Designing a nanobody against a Bacillus cereus group PPC domain-containing protein

The target is a PPC domain-containing protein from the Bacillus cereus group, possibly just one domain of it: MRGSLLGDDSLDVYKFTVAEPRNLHIAVQNENKIGMTWVLHHESDLQQYVAYGKEQGDSIIESYQAKPGTYYLYVYKYTNQNGTYQLSIN

The starting binder is a 117-residue nanobody: EVQLVESGGGLVQPGGSLTLSCAASGFTISTYFMAWYRQAPGKKRELVAYILSDGYAKYMKSVKGRFTISRDNAKNSVYLQMNSLRAEDTAVYYCAAIRFPTRREYWGQGTLVTVSS

This is the structural model for those sequences.
Amino acid sequence: MRGSLLGDDSLDVYKFTVAEPRNLHIAVQNENKIGMTWVLHHESDLQQYVAYGKEQGDSIIESYQAKPGTYYLYVYKYTNQNGTYQLSIN
Amino acid sequence: EVQLVESGGGLVQPGGSLTLSCAASGFTISTYFMAWYRQAPGKKRELVAYILSDGYAKYMKSVKGRFTISRDNAKNSVYLQMNSLRAEDTAVYYCAAIRFPTRREYWGQGTLVTVSS
Repeated sequence: MRGSLLGDDSLDVYKFTVAEPRNLHIAVQNENKIGMTWVLHHESDLQQYVAYGKEQGDSIIESYQAKPGTYYLYVYKYTNQNGTYQLSIN
Repeated sequence: EVQLVESGGGLVQPGGSLTLSCAASGFTISTYFMAWYRQAPGKKRELVAYILSDGYAKYMKSVKGRFTISRDNAKNSVYLQMNSLRAEDTAVYYCAAIRFPTRREYWGQGTLVTVSS
């Protein structure tokens, strides 16, 4: 998936469902090297993330042992820079 | 009552060092994205550094290698060690606590850092 964080658009939200327990591998490719990251929440607690992306070069990556349920992935920039990214959830 | 109180600002010569502190009360920082922002006269507020609950930290390019953010959850506090200070680091520095997805944000009142010969 390709996304963008432009101007005042500082946040993209992705919603998905996990039917069976599995390992999720979440990667965001920071195509313009802007100040950005991601956090993952499970529907059972929308106040605390269950995972967040760690930088490895231009990639922002983490693996997470997911229990079933609905997840919300927040991809956001924390600087005024504009950019695009590639998101993969495997 | 929720508060973030910054301290440690002041006047320093170029090349000097300062340590900023941010003490939180009325909530615990352990689950918060903690950050330092700064605002120079006539400029937009900008992120300087952030630190996650497990100590993962990220810095803006202009301060990387000179500034270090740290947190002490037991003291409910966050710090910014600023080394090799430059005139362009002159700004009011703000501590912020942010938690997603509700995007609950708490901000301090700021502490002034002036880098001048």

The site spans target strands rich in tyrosines (Y52, Y74, Y76) and aliphatic residues (L11, V13, V39), plus K54, E55 and loop residues including L46 to Y49 and Y78. Everything said here about structures and binding is computed, not measured. Numbering is sequential along each chain rather than by an antibody scheme. Each round makes swaps in the parent, meaning the best binder so far.

1. In the R99L and P101Y variant, the binder's predicted hold on the target is stronger. The starting design has no reliable placement, whereas this one rests Y101, in CDR3, against target L46. L99 finds no lasting partner. The new ring plausibly supplies a hydrophobic contact, but removing a proline or a charge could also matter. This becomes the parent.

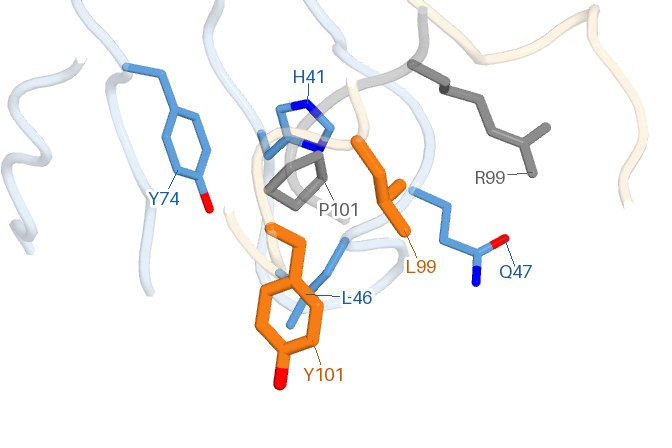
P101Y and R99L near target H41, L46, Q47 and Y74, with old side chains gray, new ones orange and target residues blue. In every panel, a dashed line is a polar contact in that particular model; the text counts only contacts that most of the models share.

2. What I98M produces is weaker predicted binding. I98 in CDR3 lies against target Y76, and with methionine there the binder no longer docks convincingly. At this stage the interface may depend on the stiffer, branched isoleucine. The parent keeps I98.

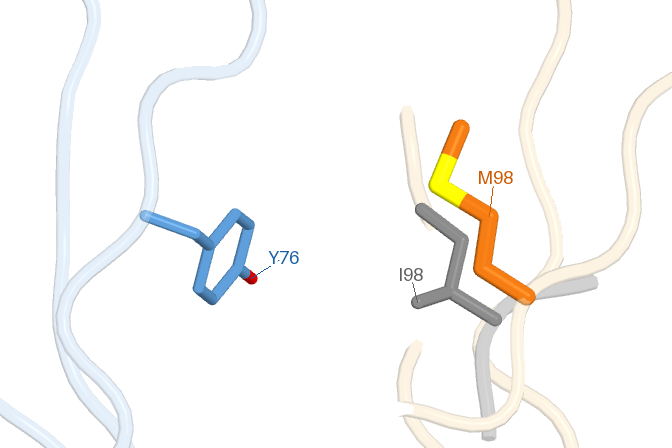
I98M beside target Y76.

3. Together, F33W and L52F make modelled binding stronger. In CDR1, F33 touches only target Y76, while W33 reaches Y78 too. In CDR2, L52 meets target Y52, while F52 also covers T37, V39 and Y49. Binder Y56 picks up target K54, and binder K58 stops resting on target Y78. Larger aromatics seem to suit this tyrosine-rich surface, though neither swap is tested alone. Both carry forward.

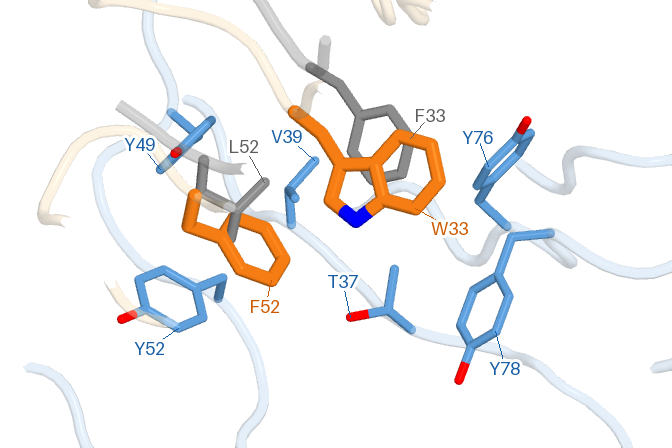
L52F and F33W among target T37, V39, Y49, Y52, Y76 and Y78.

4. Once T31Q, Y56V, I98T and Y101H are in the sequence, predicted affinity is much lower. In the parent, T31 engages target Q47 and Q48, Y56 lies on target Y52 and K54, I98 on Y76, and Y101 on L46 and Q47. The variant has no dependable binding mode. Shrinking or polarizing several packing side chains at once probably costs too much, and the parent stands.

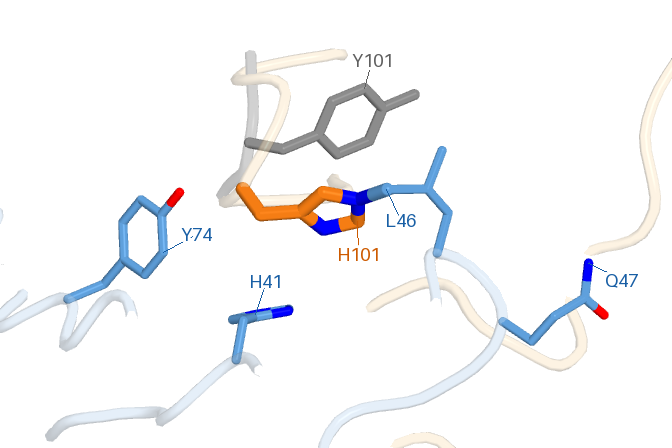
Y101H with target H41, L46, Q47 and Y74.

5. With E105Y, the binder is expected to bind more tightly. E105 in CDR3 hydrogen-bonds to target S10 and Y76 and leans on the latter. The tyrosine instead lies against target D9 and bonds to the backbone of S10 and K77. New hydrogen bonds also link binder W33 to target Y76 and binder Y50 to target E55. Removing a negative charge near target D9 may contribute. Y105 joins the parent.

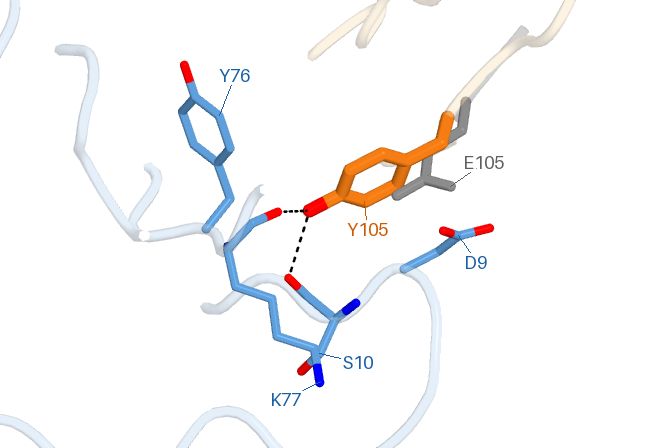
E105Y alongside target D9, S10, Y76 and K77.

6. In the T31S and W33F variant, the computed hold is far weaker. S31 stays on target Q48 and bonds to it instead of the Q47 backbone. F33 keeps touching target Y76 but, lacking the indole NH, cannot hydrogen-bond to it, and no longer reaches Y78. Surrounding polar contacts rearrange: binder D54 gains a salt bridge to target K54, while bonds to target Y78 and E55 disappear. The smaller ring is my suspect, though it is not isolated. Neither swap stays.

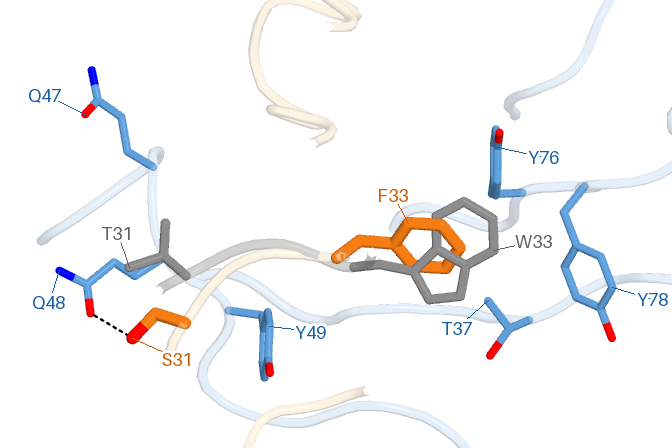
W33F and T31S with target Q47, Q48, Y76 and Y78.

7. What R103M and Y105N produce is weaker modelled binding. R103 lies across target L11 and V13, presumably using its long aliphatic stem, while methionine reaches only L11. N105 trades the tyrosine's contacts for a hydrogen bond to target Y76, and binder W33, Y50 and K58 all lose hydrogen bonds. Reduced coverage at this edge may explain it. The parent is retained.

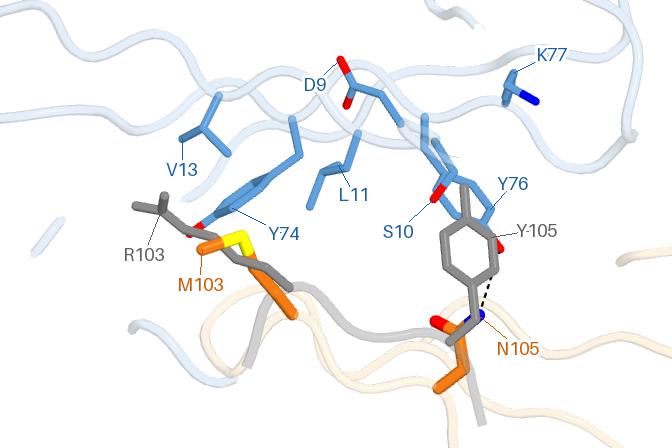
Y105N and R103M near target D9, S10, L11, V13, Y76 and K77.

8. Y101V makes predicted binding much weaker. The tyrosine sits on target Q47 in this parent, and valine touches L46 instead. Hydrogen bonds from binder W33 to target Y76 and binder K58 to target Y78 also vanish. This single swap suggests that a short, branched side chain cannot stand in for the ring against the target loop. Y101 stays.

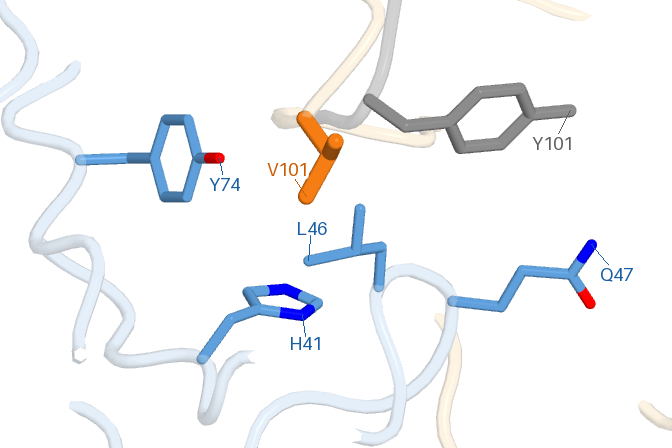
Y101V next to target H41, L46, Q47 and Y74.

9. Once T31D, Y50L, F100M and Y105N are in, computed affinity is far lower, and no credible complex forms. The parent's Y50 bonds to target E55 and rests on Y78, and its F100 nestles among target V39, Y74 and Y76. Leucine cannot make that bond, and methionine lacks a flat face. With the contacts of binder T31 and Y105 disturbed too, blame cannot be assigned. All four are dropped.

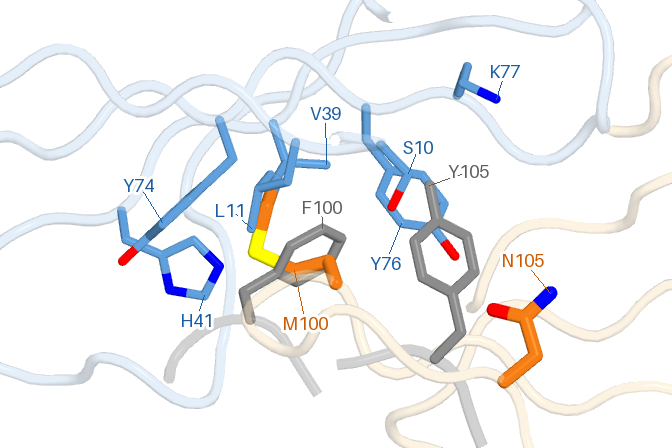
F100M and Y105N with target S10, V39, Y74, Y76 and K77.

10. With F100Y and Y105Q, the binder is expected to bind far less tightly. Y100 keeps target V39, Y74 and Y76 and adds H41, but Q105 gives up target D9, S10 and K77 with no steady replacement. Binder W33 and K58 lose hydrogen bonds as well. The cost could come from burying a hydroxyl, from vacating the contacts at 105, or both. The parent is unchanged.

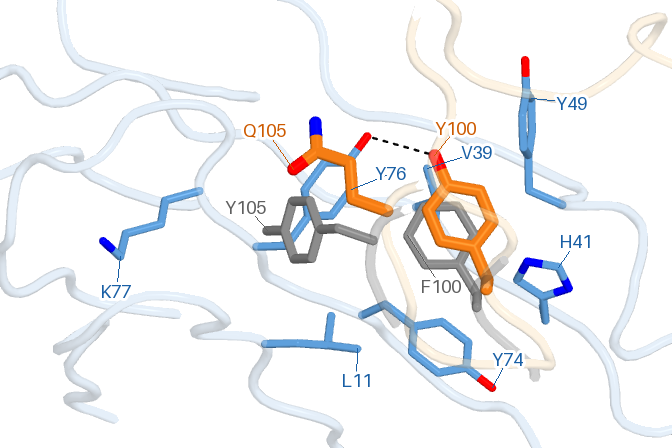
F100Y and Y105Q among target V39, H41, Y74, Y76 and K77.

11. In the K58N, I98M, T102D and Y105E variant, the predicted hold is stronger. K58 forms a salt bridge with target E55 and bonds to Y78, whereas N58 simply hydrogen-bonds to E55. M98 stays on target Y76, and neither T102, D102 nor E105 has a stable partner. Binder Y50 and L99 gain packing on target E55 and Q47 respectively, while W33 loses its bond to target Y76 and R103 leaves target V13. These contacts don't readily explain the gain. Context evidently matters, since the set includes the swap that hurts in round 2 and reverses round 5. All four carry forward.

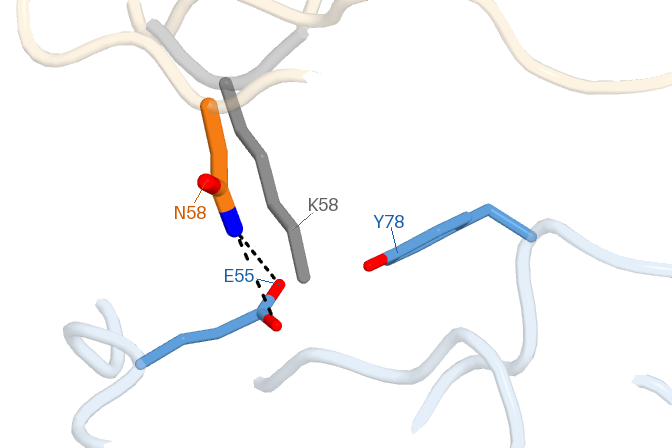
K58N beside target E55 and Y78.

12. What R103M and E105V produce is essentially unaltered predicted binding. Methionine preserves the arginine's contact with target L11, and valine reaches target Y76 where glutamate was idle. Binder M98 and F100 also pick up target L11, while L99 leaves target Q47. The added hydrophobic contact brings no clear benefit, so the parent remains.

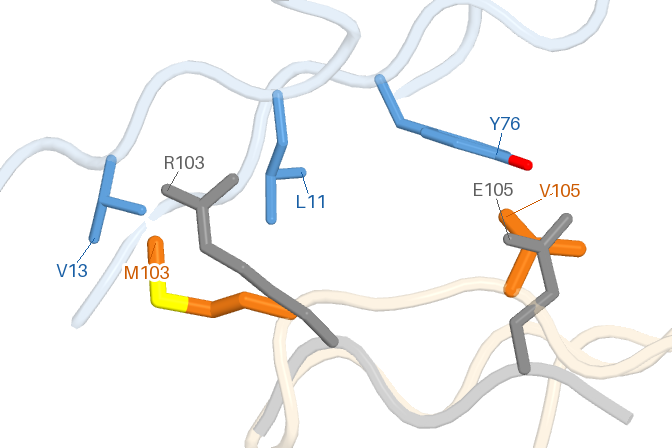
R103M and E105V near target L11, V13 and Y76.

13. M98K with R103V makes modelled binding much weaker. Lysine still lies on target Y76, but valine only grazes L11, where arginine had rested. Binder Y50 and L99 lose their packing on target E55 and Q47. A partly buried charge at 98 and too little reach at 103 are both reasonable explanations. Neither swap is kept.

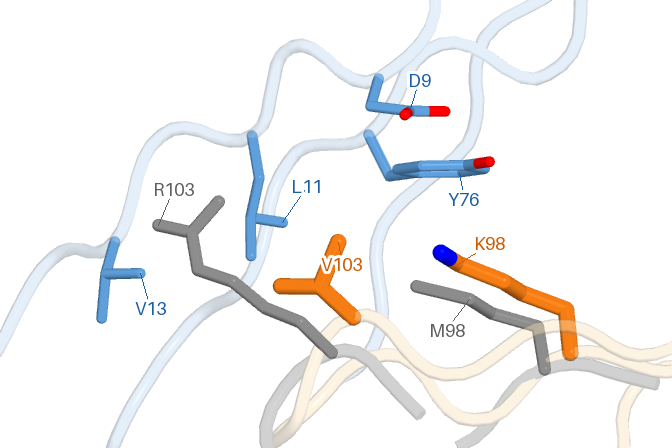
R103V and M98K with target D9, L11, V13 and Y76.

14. Once Y32G, W33S, F100I and R103M are in, predicted affinity is far lower, with no trustworthy docking. Y32 has no regular target contact, and R103M is tolerated in round 12. That points toward the loss of W33 and F100, the rings that share target Y76, although glycine could also loosen CDR1. The parent stands.

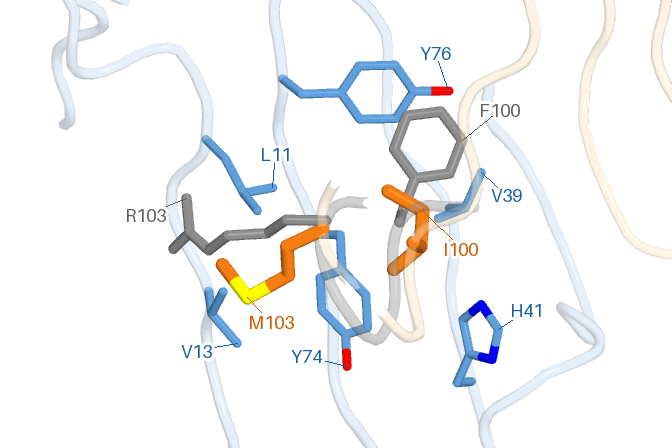
F100I and R103M among target L11, V13, V39, Y74 and Y76.

15. With N58M, the binder is expected to bind about as tightly. Methionine lies against target E55 instead of hydrogen-bonding to it. Binder M60 gains contact with target Y78, and binder Y56 loses its bond to the target E55 backbone. Position 58 appears to accept either polar or nonpolar contact. N58 stays.

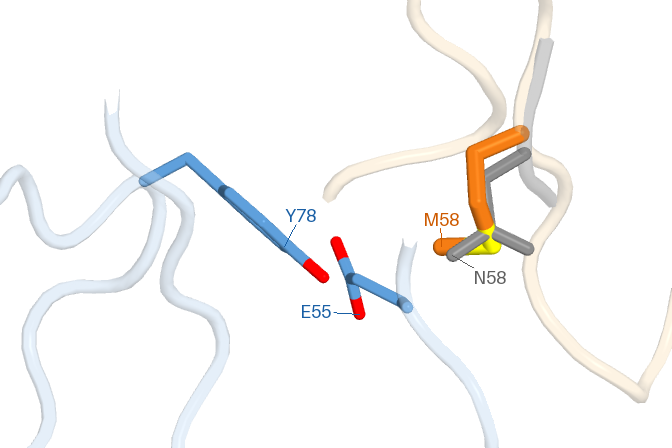
N58M next to target E55 and Y78.

16. In the S53M and Y56A variant, the computed hold is much weaker. M53 keeps the backbone hydrogen bond to target Y49 but replaces serine's side-chain bond with packing. A56 still touches target Y52 but loses K54 and the E55 backbone, and binder Y50 and N58 let go of E55 too. CDR2 seems to peel away from that part of the strand. Both swaps are discarded.

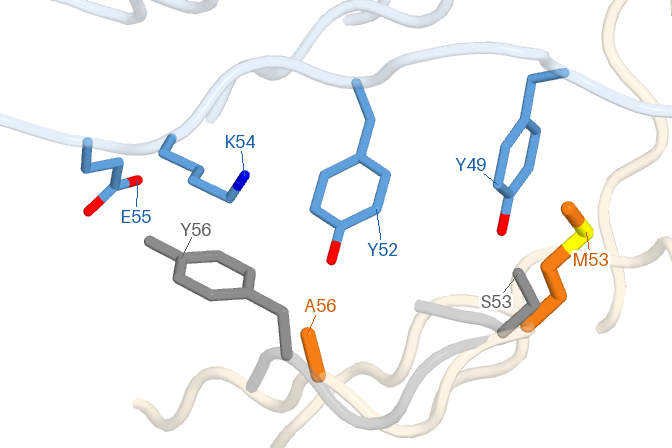
Y56A and S53M alongside target Y49, Y52, K54 and E55.

17. What T31I and F100N produce is far weaker predicted binding, without a settled position on the target. The parent's T31 rests on target Q48, and its F100 on V39, Y74 and Y76. A small polar amide is probably a poor match for that hydrophobic patch, though isoleucine at 31 may share the blame. The parent is retained.

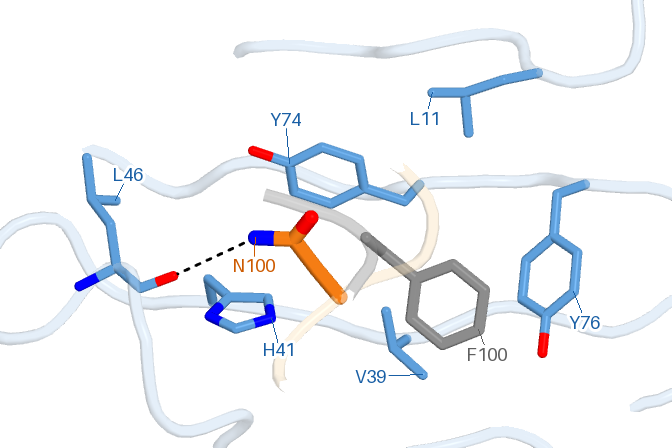
F100N surrounded by target L11, V39, H41, Y74 and Y76.

18. M98Y with L99R makes predicted binding stronger. Y98 takes over methionine's contact with target Y76. R99, the original residue, only brushes target Q47, where leucine had packed, and binder T31 now rests there. Binder Y56 loses its bond to the target E55 backbone. Ring-against-ring packing at 98 is a plausible gain, but the two swaps are not separated. Both enter the parent.

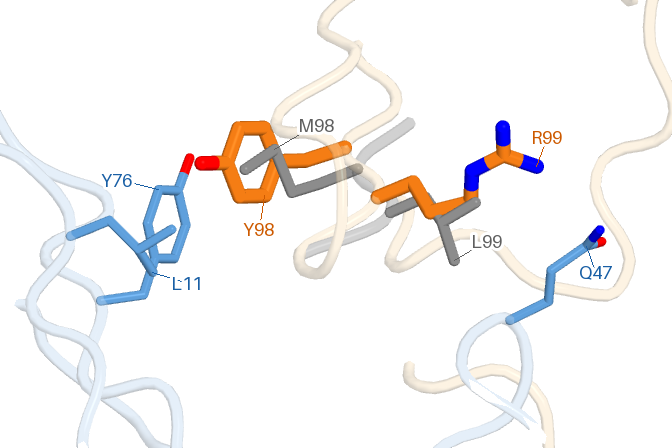
M98Y and L99R near target L11, Q47 and Y76.

19. Once Y101L is in the sequence, predicted affinity is lower. Tyrosine spans target L46 and Q47, while leucine holds only L46. Binder S53 gains a hydrogen bond to target Q48, but Y50 stops packing against target E55. As with valine, an aliphatic side chain seems unable to cover the loop as the ring does. Y101 stays.

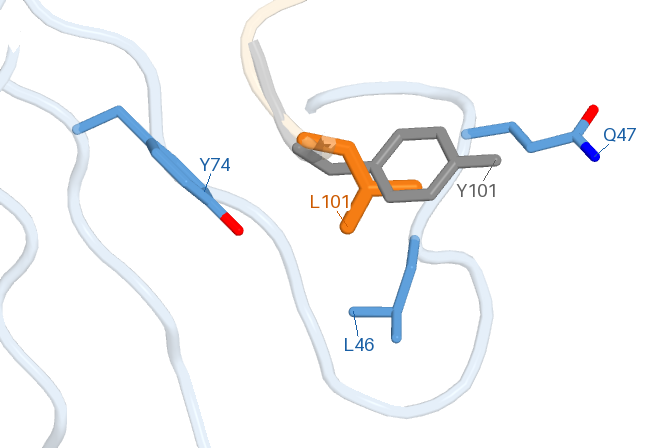
Y101L beside target L46, Q47 and Y74.

The best design comes from round 18 and carries F33W, L52F, K58N, I98Y, P101Y and T102D relative to the start. It is predicted to bind far better, through a confidently modelled interface: EVQLVESGGGLVQPGGSLTLSCAASGFTISTYWMAWYRQAPGKKRELVAYIFSDGYANYMKSVKGRFTISRDNAKNSVYLQMNSLRAEDTAVYYCAAYRFYDRREYWGQGTLVTVSS

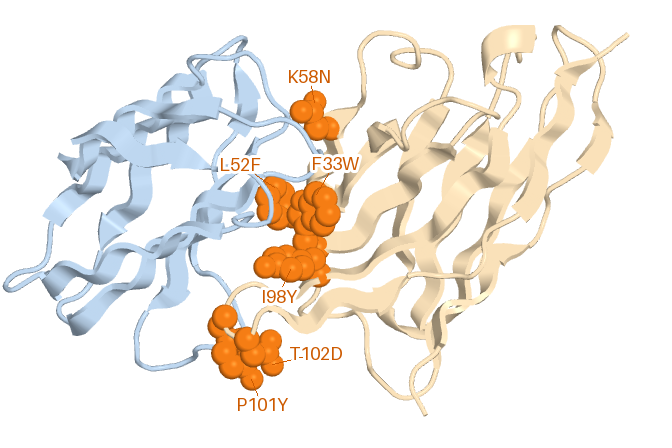
The whole final complex, with the target pale blue, the binder pale orange and side chains that differ from the start as orange spheres.

For this target, the predictions favor a broad aromatic face. That means binder W33 across target Y76 and Y78, F52 over target T37, V39, Y49 and Y52, and F100 among target V39, Y74 and Y76. Binder Y101 on target L46 and Q47 has the most direct support, from two single swaps. Position 98 appears to want an uncharged side chain against target Y76, with tyrosine in the best design.

Around that core, the favored design mixes polar bonds with packing. Binder Y50 and N58 bond to target E55, S53 to target Y49 and D54 to target Y52, while Y56 covers target Y52 and K54 and T31 meets target Q47 and Q48. Framework Y37 and L47 engage target Y78, and a long side chain at 103 reaches target L11.

Binder positions 58 and 99 look more forgiving, and the preference at 105 depends on context. The predictions argue against small or aliphatic replacements at 101 and, less directly because those swaps come in combinations, against shrinking 33 or 56, replacing F100, putting lysine at 98 or cutting 103 down to valine.